# Fitting a nanobody to a fungal acyl-CoA-binding protein

A surface that mixes charged and oily side chains poses a chemical problem: a binder must cover the hydrophobic parts without stripping water from polar groups and leaving them unpartnered. The site studied here, on the acyl-CoA-binding protein from Dothideomycetes, set lysines among leucines and tyrosines on helices bordered by largely polar loops.

Target sequence: MTTSFQKAATDVKNLNSQPSNDELLELYGLYKIANGENIENADKPGMFDLKGKAKYNQWQKFVSEGVTKADAEKKYVELVGSLKQKYGFKG

Starting nanobody, 124 residues: QVQLVESGGGLVQAGGSLRLSCAASRRSLILYTMAWFRQAPGKEREFVAKISGILSSTTYGDSVKGRFTISRDNAEYLVYLQMDSLKPEDTAVYYCAADDLYSDGTGPEDFEYWGQGTQVTVSS

The two are predicted to dock like this:
């Protein structure tokens, strides 16, 4: 876990407004991989948990695309940087 | 440091309603997962409800599903627990808790920040 990733993970909590659902799902998927979490150990969402399914599916999508921990850290930092520009940041 | 302060607890008759509030110390807490837990004397802390920072998805404990509703007011940095159809079994200290945007757990160990609790007593 890099210092830049740690800073981005803190900064994203201080955006001035809420990112779109798609942006939030990307943050989620990249974070789980960058944080070293193994999707095989994760509880699968229940049949009626549509929002939980969306989170799990985004994570699975990145895993299936072969996104490595290092790639996810870099992509996460880049995404947070763009969100700070788009939504404003109160650091 | 996130500080959480609960309010709205009290004594209520069975079948009644009560709304708990949780105020957060940070203005930008809108991306945290927020939760309510409760603990009755002699019991383990029990998950009540959570509202995710992602998609504002909600999850409820089995014993409260259909009776309790968690919600948030991002403009005022408040989280609410609306408790309807209260039963004596709901008597407990209710705790507000917070964790990061990505938390998927419902155990007490999955939450980093905690309030000091507010007492809810449901009389028969």
């Amino acid at each position: 876990m890099t210092t830049s990733f740690q800073k981005a993970a803190t900064d994203v909590k201080n955006l001035n407004s809420q990112p779109s659902n798609d942006e939030l799902l990307e943050l989620y998927g990249l974070y789980k991989i960058a944080n070293g979490e193994n999707i095989e150990n994760a509880d699968k969402p229940g049949m009626f948990d549509l929002k939980g399914k969306a989170k799990y599916n985004q994570w699975q999508k990145f895993v299936s695309e072969g996104v490595t921990k290092a790639d996810a850290e870099k992509k996460y930092v880049e995404l947070v940087g763009s969100l700070k520009q788009k939504y404003g940041f109160k650091g | 440091q996130v500080q959480l302060v609960e309010s709205g607890g009290g004594l209520v008759q069975a079948g009644g309603s009560l709304r708990l509030s949780c105020a957060a110390s940070r203005r930008s807490l809108i991306l945290y997962t927020m939760a309510w837990f409760r603990q009755a004397p002699g019991k383990e802390r029990e998950f009540v409800a959570k509202i995710s920072g992602i998609l504002s998805s909600t999850t409820y404990g089995d014993s409260v599903k259909g009776r309790f509703t968690i919600s948030r007011d991002n403009a005022e940095y408040l989280v609410y627990l609306q408790m309807d159809s209260l039963k004596p079994e709901d008597t407990a200290v209710y705790y507000c808790a917070a964790d990061d945007l990505y938390s998927d757990g419902t155990g007490p160990e999955d939450f980093e920040y905690w309030g000091q609790g507010t007492q809810v007593t449901v009389s028969s």

All structures and outcomes were computed rather than measured, with each replacement's effect inferred from the predicted interface. Each variant was compared with the parent sequence, meaning the best design up to that point. Numbering runs sequentially along each chain, and CDR1, CDR2 and CDR3 are the nanobody's binding loops.

## 1. Serine 57 to histidine

Changing serine 57 to histidine was flagged as a large rise in predicted affinity. The starting nanobody could not be placed reliably on the target. In the variant, His57 of CDR2 lay against target Asp49, Lys51 and Gly52, hydrogen bonding to Asp49 and the Gly52 backbone. A ring offering both packing surface and polar nitrogens plausibly anchored the loop. This variant became the parent sequence.

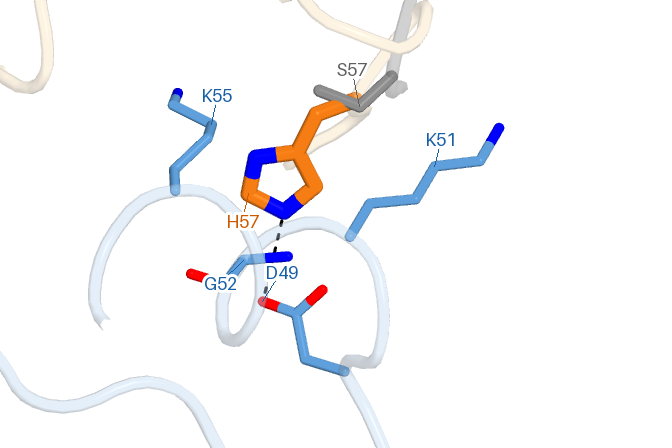
Serine 57 (gray) to histidine (orange), with target Asp49, Lys51, Gly52 and Lys55 in blue. These views use one predicted model apiece and draw its polar contacts as dashes; the description keeps to bonds found in a majority of the models.

## 2. Serine 52 to aspartate

The binder with serine 52 changed to aspartate was predicted to be a hit comparable to the parent sequence. Ser52 in CDR2 had only grazed target Lys55, whereas Asp52 formed a salt bridge with it. Binder Ile54 gained target Leu24, and binder His57 traded its bond to target Gly52 for one to Lys55. The cost of desolvating the new charge may have cancelled its benefit. Serine stayed.

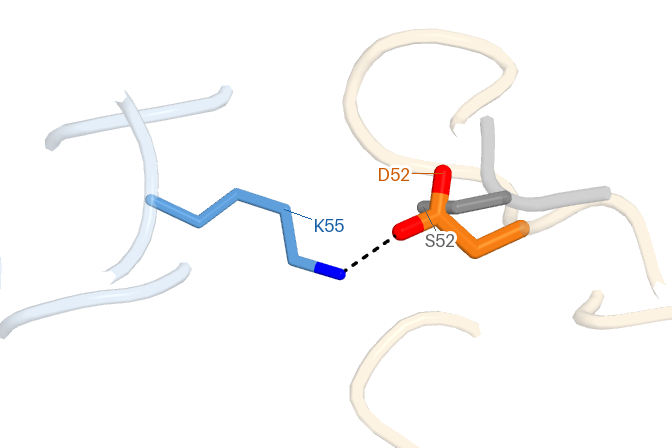
Serine 52 to aspartate beside target Lys55.

## 3. Arginine 26 to aspartate, isoleucine 54 to valine, aspartate 104 to glutamine

Together, arginine 26 to aspartate, isoleucine 54 to valine and aspartate 104 to glutamine seemed to hurt predicted binding. The nanobody docked differently, with Asp26 of CDR1 hydrogen bonding to target Tyr31. Position 54 in CDR2 left target Leu25, Tyr28 and Lys55 for Ser17, and position 104 in CDR3 lost its hold on target Tyr28, Lys32 and Lys55. No single replacement could be blamed, and none was kept.

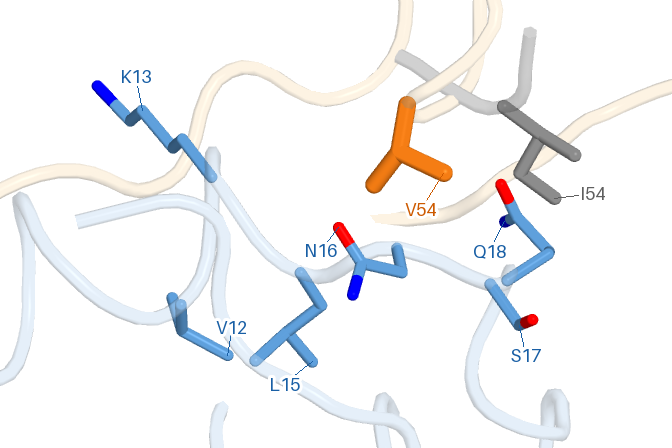
Isoleucine 54 to valine, with the old binder laid onto the new pose near target Lys13, Ser17 and Gln18.

## 4. Tyrosine 102 to histidine

With tyrosine 102 changed to histidine, the binder was predicted to hold the target far more tightly. Tyr102 in CDR3 had pressed against target Leu27, Tyr28, Tyr31 and Tyr76. His102 touched only the last two but preserved the hydrogen bond to Tyr76.

Elsewhere, binder Asp100 gained a salt bridge with target Lys13, binder Ile54 reached target Leu24, and binder His57 bonded to target Lys55. The smaller ring may have let the loops settle while still supplying a polar partner. His102 was carried forward.

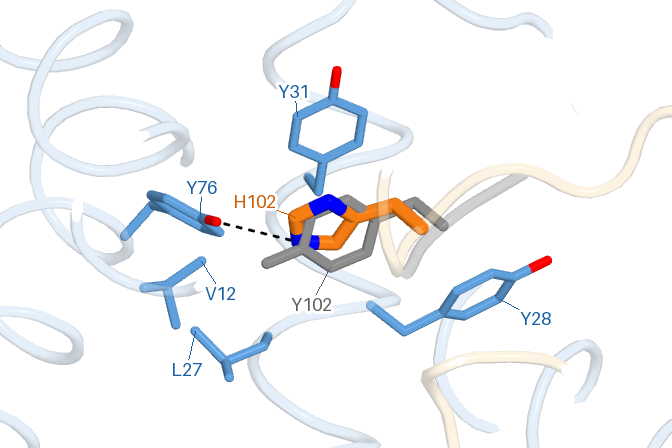
Tyrosine 102 to histidine among target Leu27, Tyr28, Tyr31 and Tyr76.

## 5. Leucine 55 to isoleucine, serine 103 to threonine

Leucine 55 to isoleucine, paired with serine 103 to threonine, rendered the modelled binder stickier toward the target. Ile55 in CDR2 retained leucine's contacts with target Asn21, Leu25 and Lys51, including a hydrogen bond from its own backbone to Lys51, and added Leu24 and Lys55. Position 103 in CDR3 made no lasting contact either way. Better packing from the altered branching was plausible, but neither replacement was tested alone. Both entered the parent sequence.

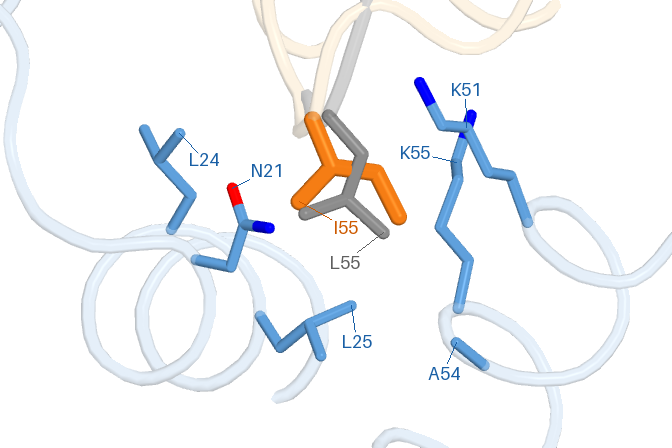
Leucine 55 to isoleucine near target Asn21, Leu24, Leu25, Lys51 and Lys55.

## 6. Glycine 53 to leucine, serine 56 to aspartate, histidine 57 to serine

The variant combining glycine 53 to leucine, serine 56 to aspartate and histidine 57 to serine showed greatly reduced predicted binding. The pose shifted: in CDR2, Leu53 merely brushed target Lys13, while Asp56 and Ser57 found no stable partner. The network around target Asp49 vanished, and binder Ile55 lost target Leu24 and Leu25. This loosening of CDR2 probably explained the decline, and the set was discarded.

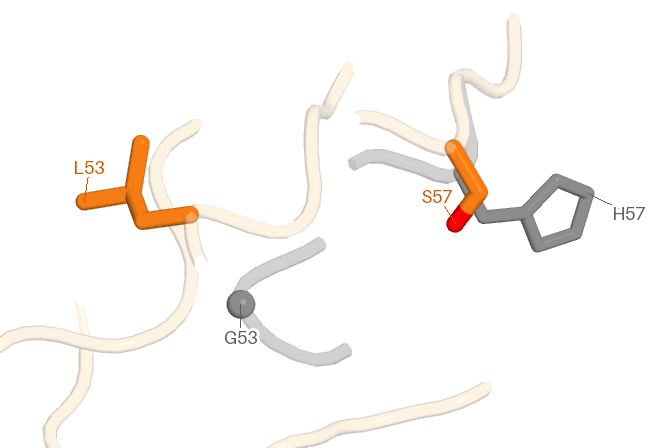
Histidine 57 to serine and glycine 53 to leucine, with the old binder laid onto the new pose and no target residue close enough to draw.

## 7. Histidine 57 to serine

Histidine 57 to serine alone was flagged as a large fall in predicted affinity. Ser57 still touched target Lys51 and bonded to Lys55, but no longer reached Asp49 or Gly52. CDR1 also lost contacts with target Asn14 and Pro19. A short polar side chain apparently could not span what the ring had, so His57 remained.

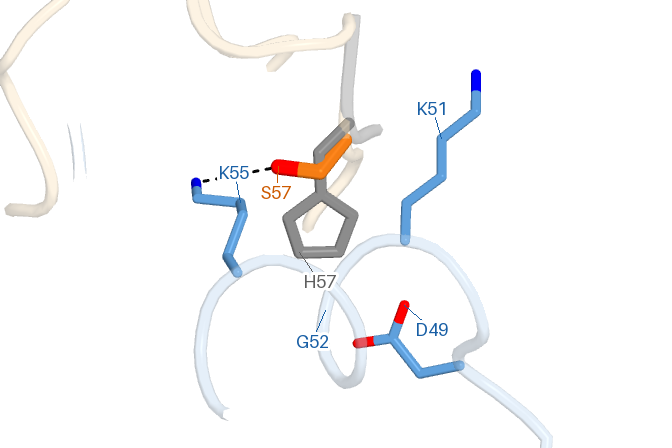
Histidine 57 to serine beside target Asp49, Lys51, Gly52 and Lys55.

## 8. Arginine 27 to lysine, tyrosine 32 to phenylalanine, aspartate 104 to leucine

The binder carrying arginine 27 to lysine, tyrosine 32 to phenylalanine and aspartate 104 to leucine was a far weaker computed hit than the parent sequence. It had no dependable pose. Previously, Arg27 and Tyr32 in CDR1 had met target Asn14 and Lys13, respectively, and binder Asp104 had bridged target Lys32 and Lys55. Leucine cannot pair with those charges, though the milder CDR1 replacements might also have contributed. None was retained.

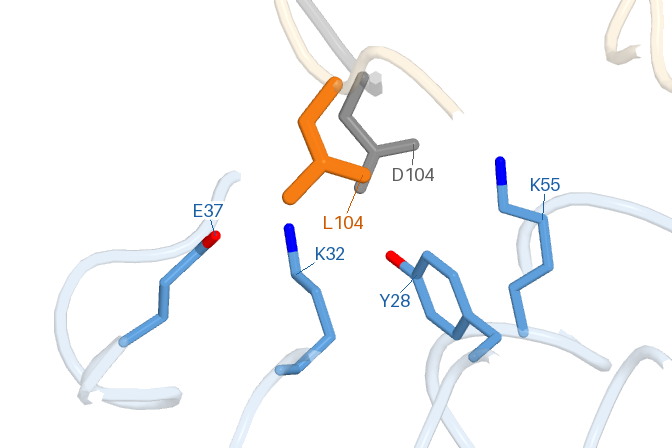
Aspartate 104 to leucine, laid onto the earlier pose near target Tyr28, Lys32 and Lys55.

## 9. Isoleucine 30 to phenylalanine

Isoleucine 30 to phenylalanine seemed not to matter for predicted binding. Ile30 in CDR1 had rested on target Gln18, and the ring extended that contact to Ser17. Covering more of a polar loop with hydrocarbon presumably earned little. The parent sequence was unchanged.

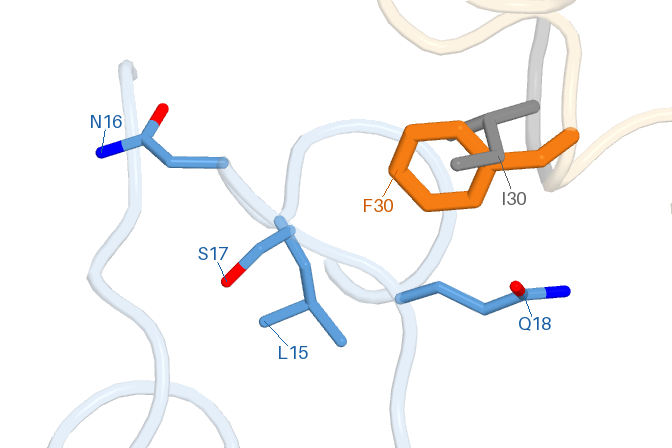
Isoleucine 30 to phenylalanine along target Leu15, Asn16, Ser17 and Gln18.

## 10. Aspartate 104 to glutamine

With aspartate 104 changed to glutamine, the binder was expected to bind far less tightly. Asp104 had packed against and hydrogen bonded to target Tyr28 while forming salt bridges with Lys32 and Lys55; the variant could not be confidently positioned. Glutamine can hydrogen bond but is longer and neutral, suggesting that this spot called for a compact negative charge. Aspartate stayed.

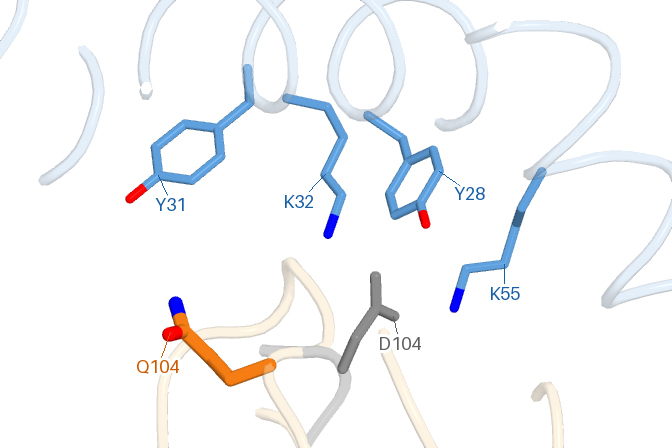
Aspartate 104 to glutamine, laid onto the earlier pose beside target Tyr28, Tyr31, Lys32 and Lys55.

## 11. Arginine 27 to glutamate

For arginine 27 to glutamate, the predicted affinity flag pointed steeply down. Binder Arg27 had hydrogen bonded to target Asn14, and no trustworthy pose emerged with glutamate. Reversing the charge removed a long hydrogen bond donor, although one bond hardly explained so large an effect. Arg27 was retained.

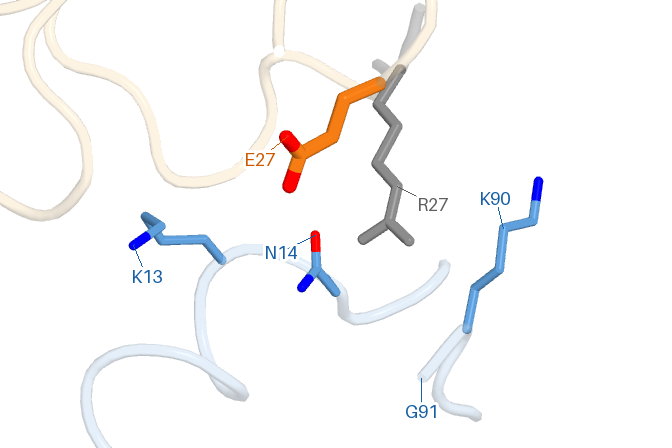
Arginine 27 to glutamate, laid onto the earlier pose near target Lys13, Asn14, Lys90 and Gly91.

## 12. Isoleucine 30 to tryptophan, glycine 53 to proline, isoleucine 54 to leucine

The variant with isoleucine 30 to tryptophan, glycine 53 to proline and isoleucine 54 to leucine showed sharply reduced computed binding. Binder Trp30 covered target Ser17 and Gln18, Pro53 skimmed target Gln18 and Leu24, and Leu54 kept isoleucine's partners. CDR1 gained a bond to the target Lys13 backbone but lost contacts with Asn14, Leu15 and Pro19. Tryptophan's bulk or proline's rigidity may have disturbed the loops, but the effects were inseparable. All were dropped.

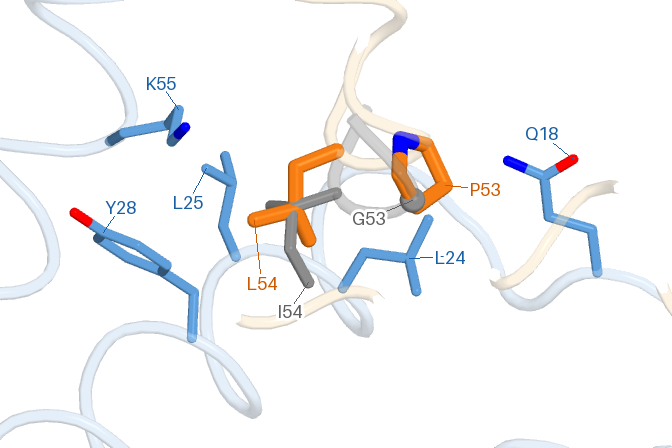
Isoleucine 54 to leucine and glycine 53 to proline near target Gln18, Leu24, Tyr28 and Lys55.

## 13. Glycine 53 to arginine

Glycine 53 to arginine registered a large drop in predicted affinity. Where glycine had scarcely met target Leu24, Arg53 lay against and hydrogen bonded to target Gln18. However, binder Ile55 lost its packing with target Leu24, as did binder His102 with target Tyr76. Together with the leucine and proline variants, this suggested that CDR2 needed glycine's small size or backbone freedom. Gly53 stayed.

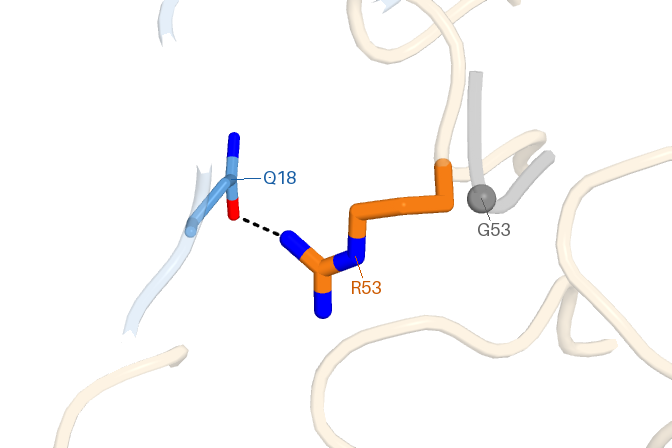
Glycine 53 to arginine beside target Gln18.

## 14. Isoleucine 30 to phenylalanine, serine 56 to asparagine, aspartate 99 to glycine

The binder with isoleucine 30 to phenylalanine, serine 56 to asparagine and aspartate 99 to glycine was a stronger predicted hit than the parent sequence. Phe30 again covered target Ser17 and Gln18, Asn56 in CDR2 only grazed target Lys51, and position 99 in CDR3 had no persistent contact before or after. Nearby, binder Leu101 gained packing against target Lys13.

Since Phe30 alone had been neutral, the other replacements or the combination presumably mattered. Glycine might have relaxed CDR3, but the contacts did not settle the cause. All three were carried forward.

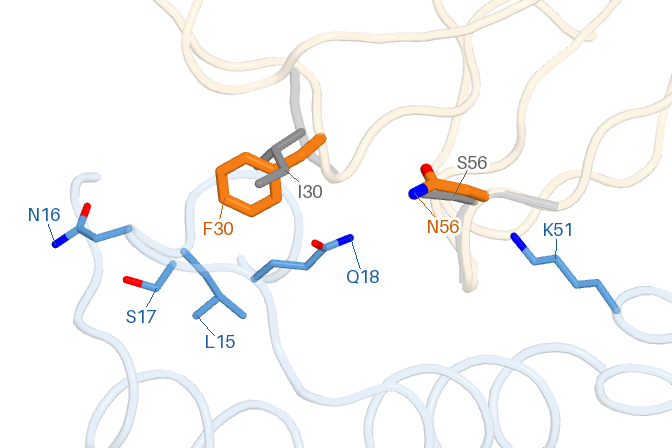
Isoleucine 30 to phenylalanine and serine 56 to asparagine, with target Ser17, Gln18 and Lys51.

## 15. Leucine 101 to glutamate

Leucine 101 to glutamate seemed to hurt modelled binding badly. Leu101 in CDR3 had nestled against target Val12 and Lys13. Glutamate instead made a salt bridge with target Lys13 and a hydrogen bond to Tyr76, while binder Leu31 left target Leu15 and Pro19 for Val12. The polar bonds apparently repaid neither the lost packing nor the cost of burying a charge. Leucine was kept.

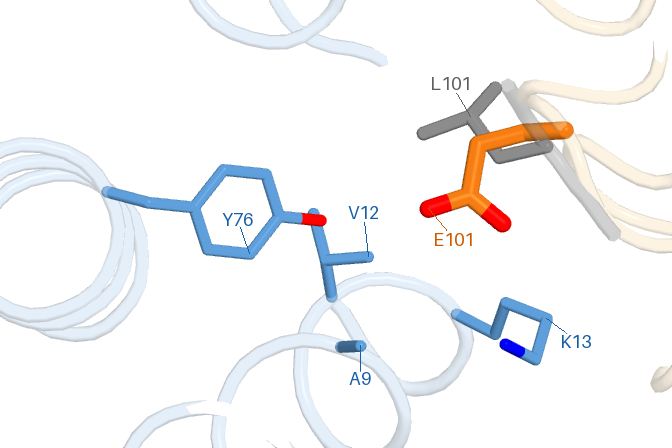
Leucine 101 to glutamate among target Ala9, Val12, Lys13 and Tyr76.

## 16. Histidine 102 to phenylalanine

With histidine 102 changed to phenylalanine, the binder was predicted to bind much less tightly. Phe102 touched target Leu27, Tyr28, Tyr31 and Tyr76, as tyrosine once had, but could not hydrogen bond to Tyr76. Binder Leu31, Ile55 and Leu101 each lost some packing. Both larger rings had now fared worse than histidine, suggesting a preference for a compact, polar one. His102 remained.

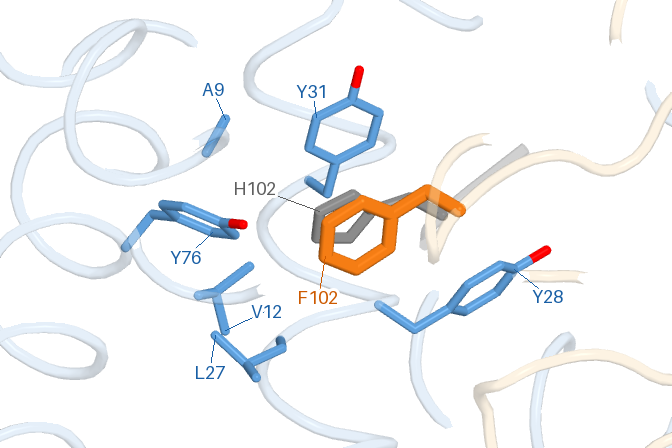
Histidine 102 to phenylalanine among target Leu27, Tyr28, Tyr31 and Tyr76.

## 17. Phenylalanine 30 to tyrosine

Phenylalanine 30 to tyrosine left the modelled binder about as sticky as before. Either ring rested on target Ser17 and Gln18, although binder Leu101 lost target Lys13 in the variant. The added hydroxyl found no hydrogen bond on the target and perhaps faced water. Phe30 stayed.

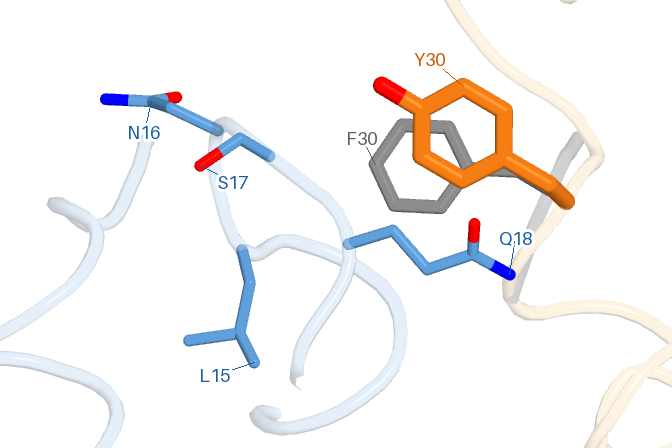
Phenylalanine 30 to tyrosine along target Leu15, Asn16, Ser17 and Gln18.

## 18. Leucine 31 to isoleucine, aspartate 104 to tyrosine

The variant pairing leucine 31 to isoleucine with aspartate 104 to tyrosine showed much poorer predicted binding. Its placement on the target was uncertain. Leu31 in CDR1 had fitted against target Lys13, Leu15 and Pro19, and different branching might have spoiled that fit. Losing the charge of binder Asp104 was also a likely cause, given the glutamine result. Neither replacement was adopted.

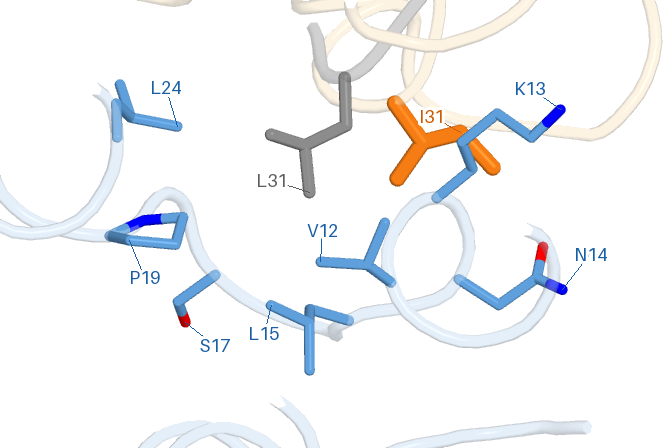
Leucine 31 to isoleucine, laid onto the earlier pose near target Lys13, Leu15 and Pro19.

## 19. Isoleucine 54 to glycine

Isoleucine 54 to glycine was flagged as lowering predicted affinity. Binder Ile54 had packed against target Leu24, Tyr28 and Lys55, whereas glycine offered only a backbone hydrogen bond to target Gln18. Neighboring Ile55 and His57 lost, respectively, a contact with target Asn21 and the bond to target Gly52. New CDR3 contacts apparently did not offset the missing hydrophobic side chain, and Ile54 was retained.

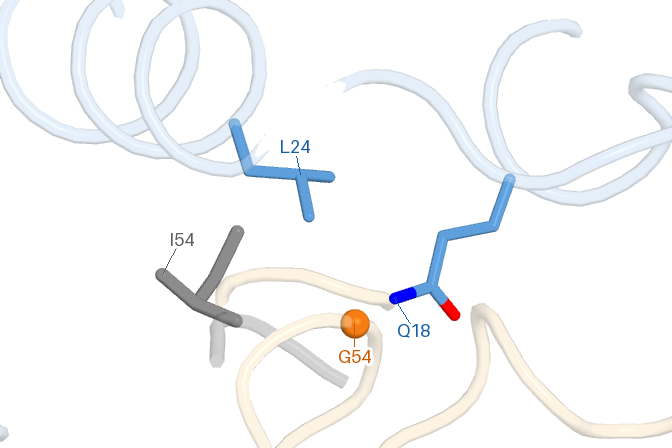
Isoleucine 54 to glycine, with the old binder laid onto the new pose near target Gln18 and Leu24.

## What this target wants from a binder

The best design carried His57, His102, Ile55, Thr103, Phe30, Asn56 and Gly99, and was predicted to bind far better than the starting nanobody.

Final sequence: QVQLVESGGGLVQAGGSLRLSCAASRRSLFLYTMAWFRQAPGKEREFVAKISGIINHTTYGDSVKGRFTISRDNAEYLVYLQMDSLKPEDTAVYYCAAGDLHTDGTGPEDFEYWGQGTQVTVSS

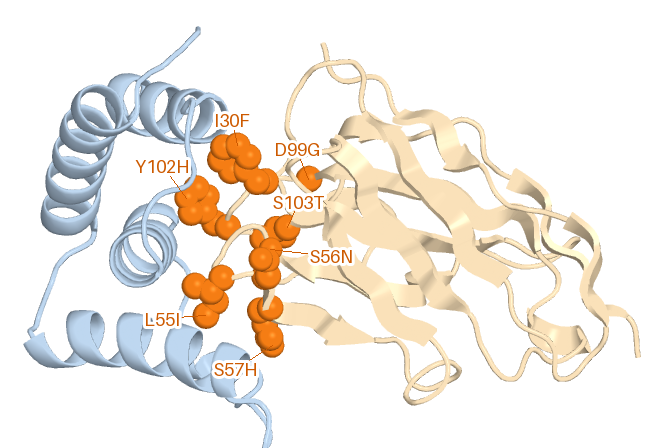
The final complex, with the target pale blue, the binder pale orange and side chains that differ from the start as orange spheres.

The predictions favored three polar anchors on the binder: histidine at 57 to reach target Asp49 and Gly52, histidine at 102 to bond with target Tyr76, and aspartate at 104 to engage target Tyr28, Lys32 and Lys55. Binder Arg27 and Asp100 added polar links to target Asn14 and Lys13, respectively.

Around these, the favored design used aliphatic packing: Ile54 and Ile55 over the patch around target Leu24, Leu101 against target Val12 and Lys13, and Leu31 beside target Leu15 and Pro19. Binder position 30 was permissive, accepting isoleucine, phenylalanine or tyrosine.

The predictions argued against removing the binder's charge at 104, reversing it at 27, introducing an acid at 101, shrinking 54 or 57, enlarging the ring at 102, or replacing Gly53. They favored side chains that fitted while leaving neighboring contacts intact over those that gained a new bond at the expense of existing packing.